Fitting a nanobody to a DGPFAETKE domain-containing protein

How can one binder suit both charged and greasy patches of the same surface? This site, on a DGPFAETKE domain-containing protein from Anaeromyxobacter, combines basic side chains, a proline-rich loop, and strands and helices bearing glycines, methionines and aromatic rings. A nanobody must repay the cost of stripping water from the polar groups while fitting closely against the rest.

Target sequence: MKYLTFMRSSESYRAAPPPQALMEAMGQFIERSFKDGVLADTGGLLPSKDGFRVRLANGKLAVTDGPFSEAKEVIGGWAVIKTATRAEALRVATEFMELHRKHWPGFEGECEVRPIEEYEPAP

Starting nanobody: QVQLVESGGGLVQAGGSLRLSCAASGFTIDSYGTAWYRQAPGKEREWVAAISDDGDITRYADSVKGRFTISRDNAKNTVYLQMNSLKPEDTAVYYCNVFRNPLIVPGPDYWGQGTQVTVSA

Predicted starting complex, target first:
């Protein structure tokens, strides 16, 4: 089963450099997770000011550029993980957040994990 | 090639002021946070100040609040650190750093070579 994961945190983290020890530990965790086949893909997101939304409402398309000021939290990064069980997915996400607890005292954030329904195009 | 180059360091008497610059080349800084760190001889590198990608959020270490001001000029691809009321304990090599929001993967970790600041009693 694949899971889409997101890291959510306060907008204030746009001015909060991650500690070096966390970056090193994250790099090792990511490398190991790719080798184990647990991590399928991952990336960081640039600030929402560099993004946009396209909304369809009342038959009309409207484009809204960021930043998206109504949100107090932002998505900073994403990953796709592949695990045999939900319990394994929880363990992976927990280990990732433990790196933050260990190497970044006072960090606050949320790793959201959503199972993916795979799309299979018709033959 | 990505490069960060600090400048503006030097020797100054206690109570004086210096303005540090960090010029980026090989990439644009306007989508990234930037920070200043310093390292005194025999000590660990410590964070000094940080500024968000668009400049609207700033953070300072307690030891420099009210004395130092971080700023940026994205059009010039440059970050600044205005240092006022300097003290001998501010003596260090100052480094600038580019970072991205907290994330699942390590972001850019670009560092300059540093500029020496020496504050005499």
């Amino acid at each position: 089963m694949k899971y889409l994961t997101f890291m959510r945190s306060s907008e204030s983290y746009r001015a909060a450099p991650p500690p070096q020890a966390l970056m090193e530990a994250m790099g090792q965790f990511i490398e190991r997770s790719f080798k184990d086949g647990v991590l399928a893909d991952t990336g960081g997101l640039l600030p929402s000011k560099d993004g946009f939304r396209v909304r369809l409402a009342n038959g009309k398309l409207a484009v809204t550029d960021g930043p998206f000021s109504e949100a107090k939290e932002v998505i900073g990064g994403w990953a796709v993980i592949k695990t045999a069980t939900r319990a394994e997915a929880l363990r992976v996400a927990t280990e990732f957040m433990e790196l933050h607890r260990k190497h970044w005292p006072g960090f606050e954030g949320e790793c959201e994990v959503r199972p993916i329904e795979e799309y299979e195009p018709a033959p | 090639q990505v490069q960060l180059v600090e400048s503006g360091g030097g020797l100054v008497q206690a109570g004086g002021s210096l303005r540090l610059s960090c010029a980026a080349s090989g990439f644009t800084i306007d989508s990234y946070g930037t920070a200043w760190y310093r390292q005194a001889p025999g000590k660990e590198r410590e964070w000094v100040a940080a500024i968000s990608d668009d400049g609207d959020i700033t953070r300072y270490a307690d030891s420099v609040k009210g004395r130092f001001t971080i700023s940026r000029d994205n059009a010039k691809n440059t970050v600044y650190l205005q240092m006022n009321s300097l003290k001998p304990e501010d003596t260090a090599v100052y480094y600038c750093n580019v970072f991205r929001n907290p994330l699942i993967v390590p972001g850019p970790d670009y560092w300059g070579q540093g500029t020496q600041v020496t504050v005499s009693a």

Nothing here is measured: the structures and the effects on binding are computed, and are at best plausible estimates. Numbering runs sequentially along each chain, without an antibody numbering scheme. Substitutions are always in the binder, and each candidate is made from and compared with the incumbent, the best design so far.

Q: Binder A50, in CDR2, rests against target P17. What is the expected affinity change for A50R?

A: A large decrease, and no reliable pose emerges. A long, charged arginine probably cannot fit where a methyl group meets the target's proline. The starting design remains the incumbent.

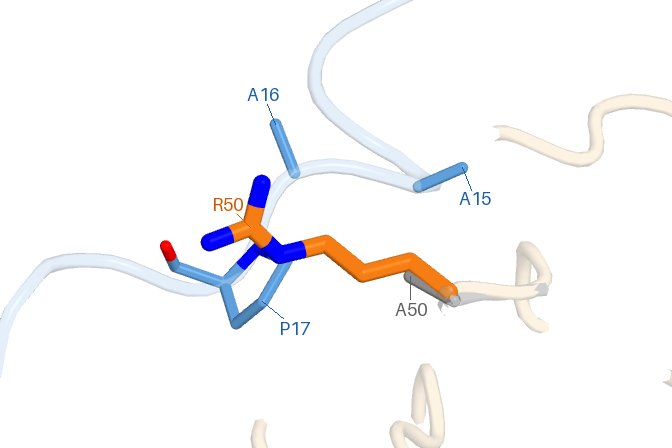
A50R, laid onto the earlier pose near target A15, A16 and P17, with the old side chain gray, the new one orange and target residues blue. These views use one predicted model apiece and draw its polar contacts as dashes; the text goes by what most predictions agree on, which may be fewer bonds.

Q: Binder P102, in CDR3, only grazes target G76 and G77. Does P102H damage predicted binding?

A: It doesn't; predicted binding improves. H102 lies against target G44, hydrogen-bonds to the backbone of L45 and G76, and forms a backbone-to-backbone bond with G77. Proline lacks an amide hydrogen and restricts the chain, so replacing it may let the loop settle against these strands. P102H is carried forward.

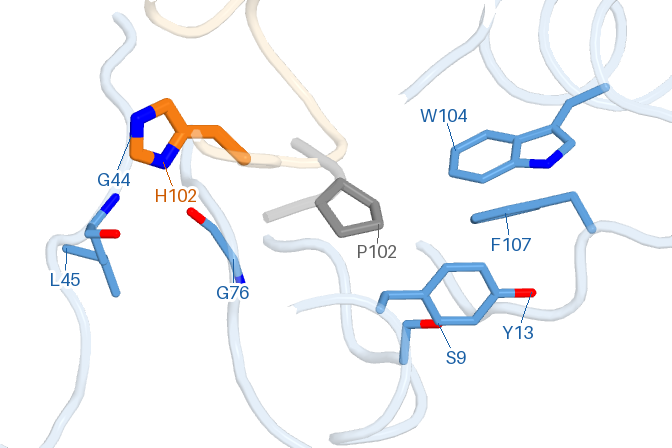
P102H beside target G44, L45 and G76.

Q: Binder F99, in CDR3, covers target A15, A16 and P17. Is the F99L variant predicted to bind more strongly?

A: No, it appears to bind more weakly. L99 keeps target A15 and P17 but loses A16, the pose shifts, and binder N101 lets go of target A16 and P18. Leucine may be a poor replacement for a flat ring against this loop.

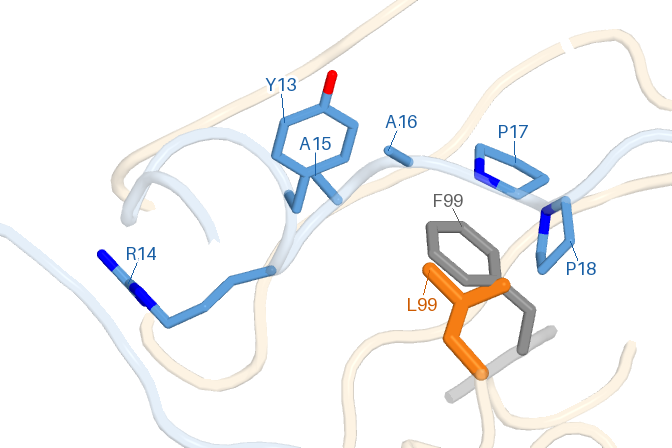
F99L near target A15, A16, P17 and P18.

Q: Binder D54, in CDR2, forms a salt bridge with target R14. Does D54Q hold the target more tightly in the model?

A: Seemingly not; its predicted grip stays similar. Q54 touches target K49 instead, and binder D53 loses its salt bridge to that lysine. Binder D53 and D56 still pair with target R14, which may make another acid dispensable. The incumbent stays.

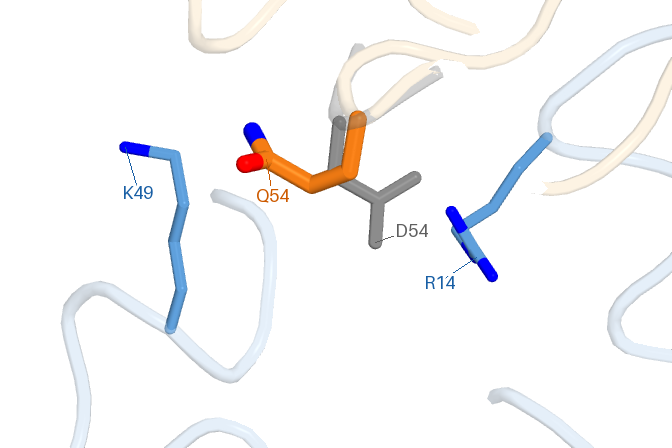
D54Q with target R14 and K49.

Q: Binder L103, in CDR3, contacts target M7, S9 and F107, with a backbone hydrogen bond to target H100. What is the expected affinity change for L103D?

A: None to speak of. D103 lies against target G44, G76 and G77 instead, while binder S31 and Y32 regain contact with target L46. The loop seems able to rearrange around a charge here. The substitution is not kept.

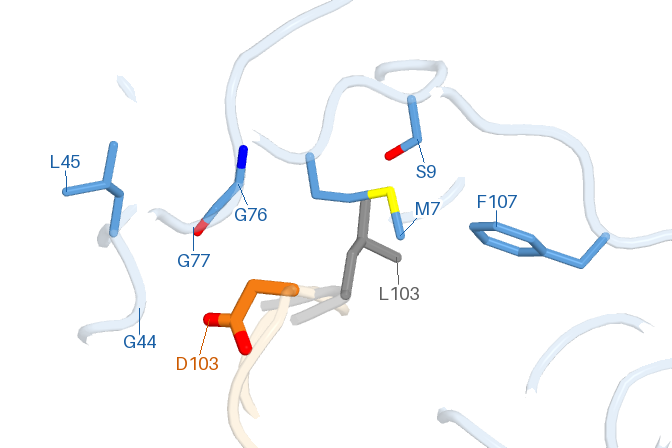
L103D among target M7, S9, G44, G76, G77 and F107.

Q: Binder F99 sits over target A15, A16 and P17. Does F99W damage predicted binding?

A: It does; predicted binding suffers. W99 keeps those contacts and adds target P18, but binder D53 loses its salt bridge to target K49, and binder R59 trades a hydrogen bond to target A15 for one to S12. The larger ring may unsettle CDR2, so touching more of the target need not help.

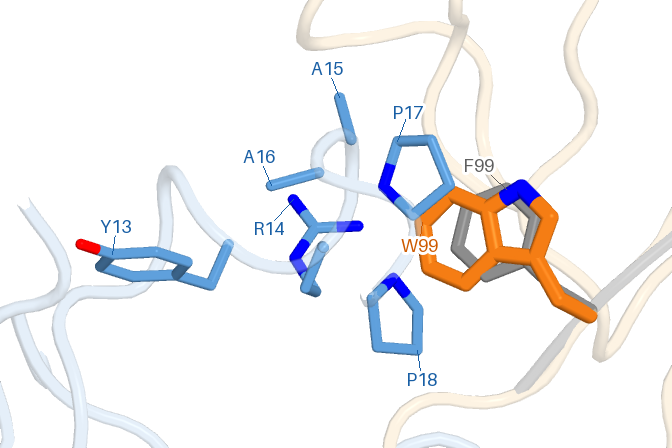
F99W near target A15, A16, P17 and P18.

Q: Binder H102 touches target G44 and hydrogen-bonds to the backbone of L45, G76 and G77. Is H102N predicted to bind more strongly?

A: No, it appears comparable. N102 keeps the contact with target G44 and the backbone bond with G77, but loses the other two bonds, which therefore seem to contribute little. The incumbent keeps its histidine.

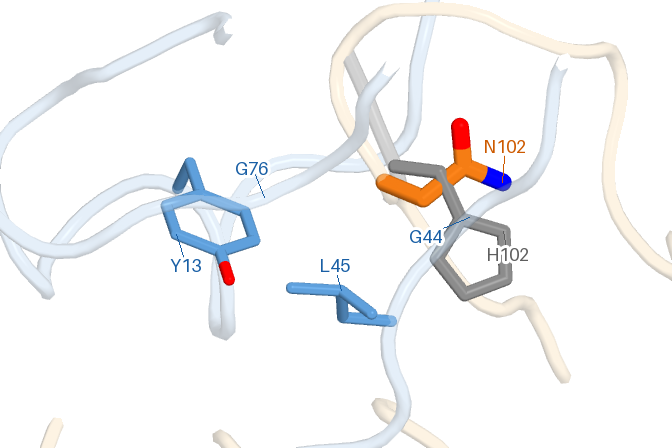
H102N beside target Y13, G44, L45 and G76.

Q: In CDR2, binder S52 touches target R14. In CDR3, binder N101 bonds to the backbone of target A16 and touches P18 and W104, while binder P106 meets target M23 and M26. Does S52V with N101Y and P106Y hold on more tightly in the model?

A: Seemingly not; its predicted grip loosens drastically, leaving no dependable pose. All three side chains grow, so crowding is plausible, but the blame cannot be assigned to any one.

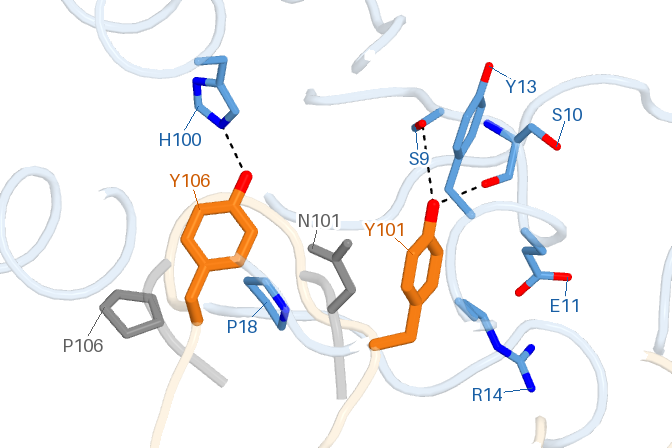
P106Y and N101Y, with target S9, E11, Y13, R14, P18 and H100.

Q: Binder H102 rests on target G44 and bonds to the backbone of L45, G76 and G77. What is the expected affinity change for H102L?

A: Essentially none, and the incumbent stands. L102 keeps only the contact with target G44. Since histidine, asparagine and leucine fare alike, the earlier gain probably owes more to removing proline than to any particular hydrogen bond.

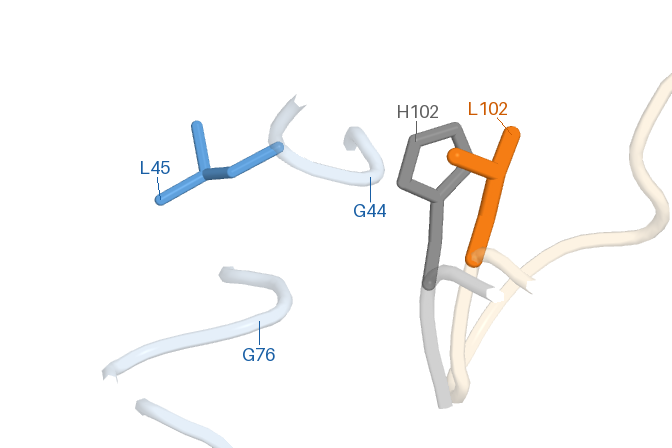
H102L beside target G44, L45 and G76.

Q: Binder D54 pairs with target R14, binder N97 in CDR3 just brushes target P17, and binder F99 covers target A15 to P17. Does combining D54S, N97D and F99W damage predicted binding?

A: It does, severely, and the model finds no convincing pose. F99W is already unfavorable alone. Removing one acid and placing another near a nonpolar proline may add to the harm, but those effects are not separated.

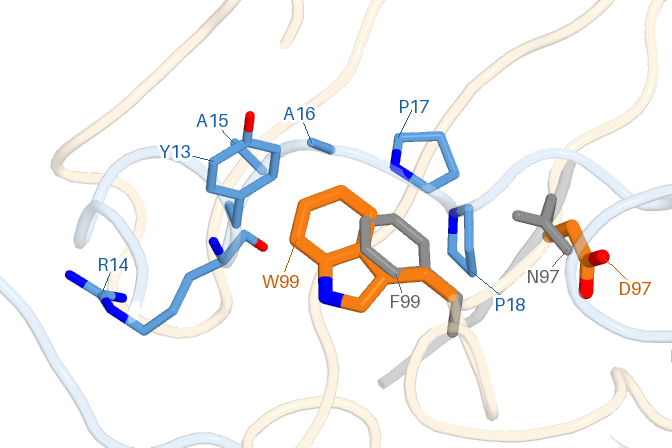
F99W and N97D, laid onto the earlier pose near target R14, A15, A16, P17 and P18.

Q: Binder G33, in CDR1, is barely in reach of target R14, as is binder G107, in CDR3, of target M23. Binder N101 meets target A16, P18 and W104. Is G33P with N101F and G107Y predicted to bind more strongly?

A: No, it appears comparable and is set aside. Binder P33 touches target R14, binder F101 contacts target Y13, P18, M23, M26 and W104, and binder Y107 bonds to the backbone of target G44. Lost hydrogen bonds to target A16, G76 and H100 may offset these additions.

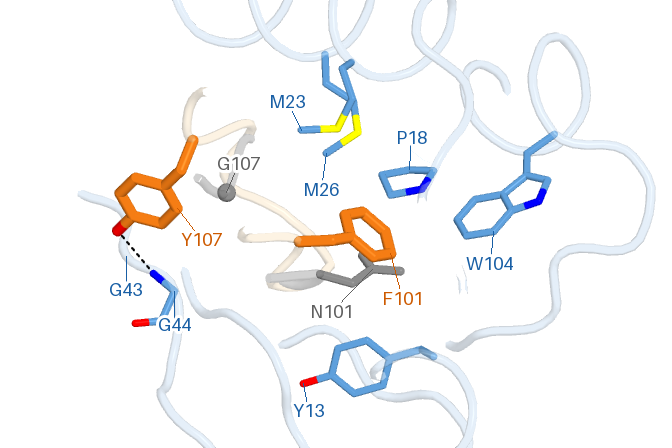
N101F and G107Y among target Y13, P18, M23, M26, G44 and W104.

Q: Binder F99 lies across target A15, A16 and P17. Does F99V hold on more tightly in the model?

A: Seemingly not; its predicted grip is far looser, with no trustworthy pose. Valine is short and branches close to the backbone, so it probably cannot cover this loop. With leucine and tryptophan also worse, the position appears to need phenylalanine's size and shape, beyond mere hydrophobicity.

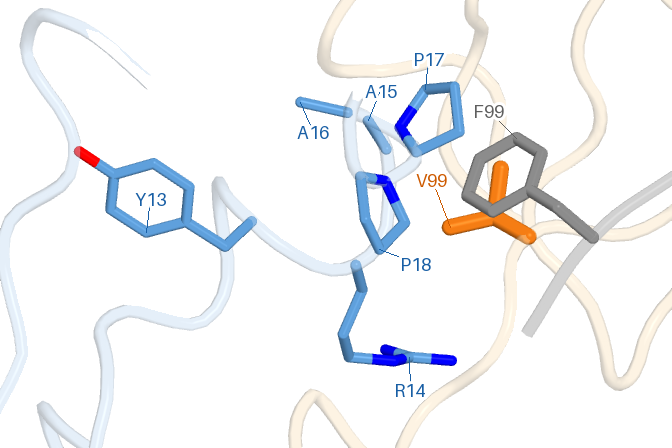
F99V near target A15, A16, P17 and P18.

Q: Binder S31, in CDR1, touches target P47, binder A50 skims target A15 and P17, and binder L103 meets target M7, S9, H100 and F107. What is the expected affinity change for S31D with A50T and L103V?

A: A large decrease, without a credible pose. An acid at binder position 31 might repel target D50, and threonine might crowd binder position 50, as arginine seems to. Neither idea is tested separately, and L103V could also contribute.

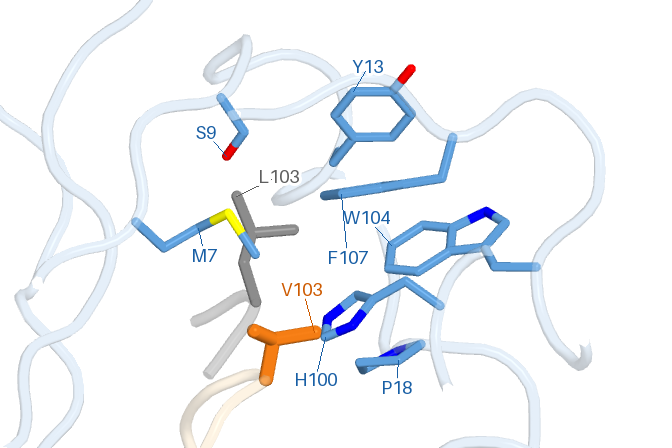
L103V among target M7, S9, Y13, H100, W104 and F107.

Q: Binder A35, in CDR1, grazes target P17. In CDR3, binder R100 touches target L46, and binder P106 rests on target M23 and M26. Does combining A35V, R100L and P106R damage predicted binding?

A: It does; predicted binding suffers. V35 packs against target P17 and L100 keeps target L46, but R106 retains only target M23. Backbone hydrogen bonds to target A15 and A16 also vanish. Arginine may suit the methionine patch poorly, though the three substitutions cannot be judged individually.

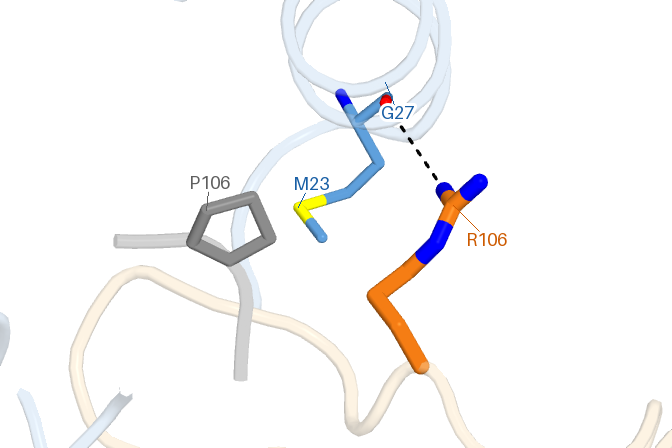
P106R near target M23 and G27, with the old binder laid onto the new pose.

Q: Binder N101 bonds to the backbone of target A16 and touches P18 and W104. Is N101F alone predicted to bind more strongly?

A: No, it appears comparable. F101 keeps target P18 and W104 and adds M26, but gives up the hydrogen bond. Nonpolar contact seems to replace a polar one at about equal value, and the incumbent is unchanged.

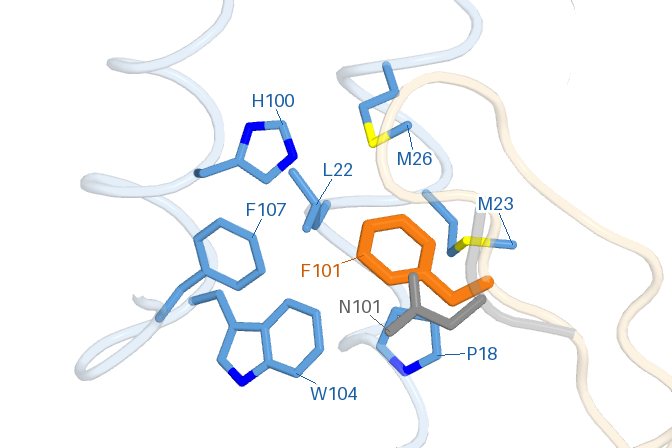
N101F among target P18, M23, M26 and W104.

Q: Binder I104, in CDR3, sits against target G77, W78 and F96. Does I104M hold on more tightly in the model?

A: Seemingly yes. M104 keeps those contacts and adds target F6, M7 and A79, although binder H102 loses its bond to target G76. The longer, unbranched side chain probably reaches further into this hydrophobic pocket. This candidate becomes the incumbent.

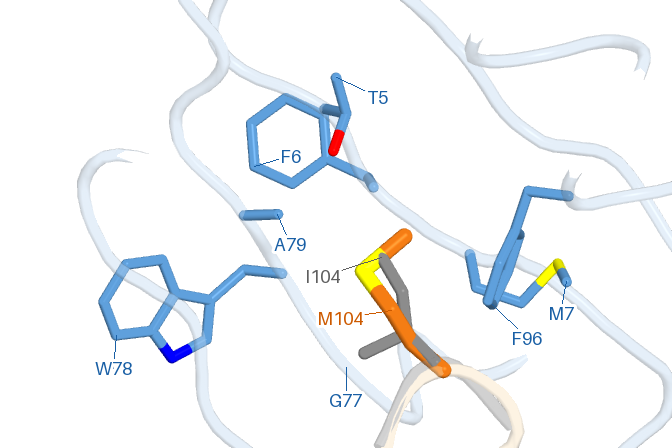
I104M among target F6, M7, G77, W78, A79 and F96.

Q: In CDR3, binder R100 touches target L46, binder L103 meets target M7, S9, Y13, H100 and F107, and binder D109 touches target M23. What is the expected affinity change for R100P with L103Q and D109N?

A: An increase. P100 packs against target M23. Q103 hydrogen-bonds to target S9, touches target Y13, W104 and F107, and keeps the backbone bond to target H100. N109 adds a hydrogen bond to target Q20. A stiffer loop and well-placed neutral amides could both help, but the credit belongs to the set, and all three are kept.

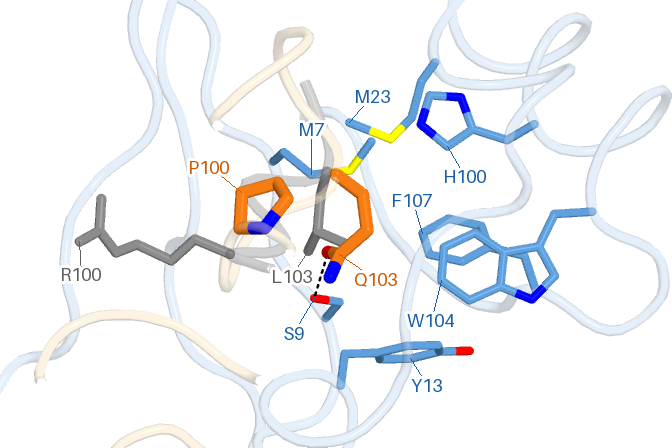
L103Q and R100P, with target S9, Y13, M23, H100, W104 and F107.

That candidate is the best overall. It carries R100P, P102H, L103Q, I104M and D109N, all in CDR3, and is predicted to bind far better than the starting nanobody, with a confidently modelled interface.

Final nanobody: QVQLVESGGGLVQAGGSLRLSCAASGFTIDSYGTAWYRQAPGKEREWVAAISDDGDITRYADSVKGRFTISRDNAKNTVYLQMNSLKPEDTAVYYCNVFPNHQMVPGPNYWGQGTQVTVSA

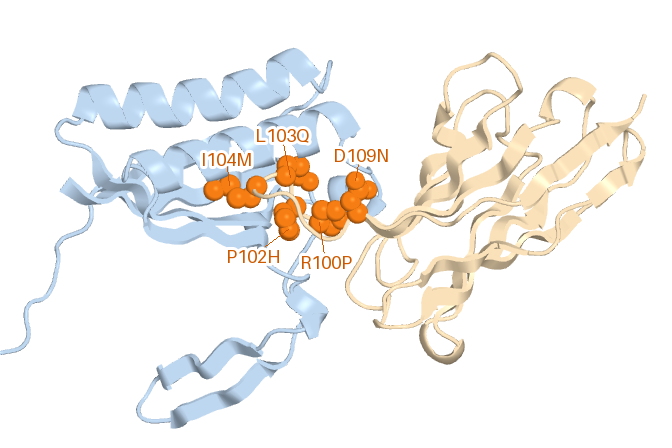
The final complex, with the target pale blue, the binder pale orange and side chains that differ from the start as orange spheres.

For this target, the predictions favor a well-fitted CDR3 supported by an acidic CDR2. Binder position 99 does best with phenylalanine over target A15 to P18, and binder position 104 prefers methionine to isoleucine beside target W78, A79 and F96. Binder V105 and P106 continue the nonpolar surface across target M26 and I30. Binder D53, D54 and D56 meet target R14 and K49, although D54 can give way to glutamine.

Binder positions 101 to 103 accept both polar and nonpolar side chains, with histidine, asparagine or leucine serving at 102. Proline at binder position 100 and amides at 103 and 109 are favored as a group. The predictions argue against proline at 102, arginine at 50, and leucine, valine or tryptophan at 99. They also suggest caution with large side chains at binder position 106, though these appear only in combinations.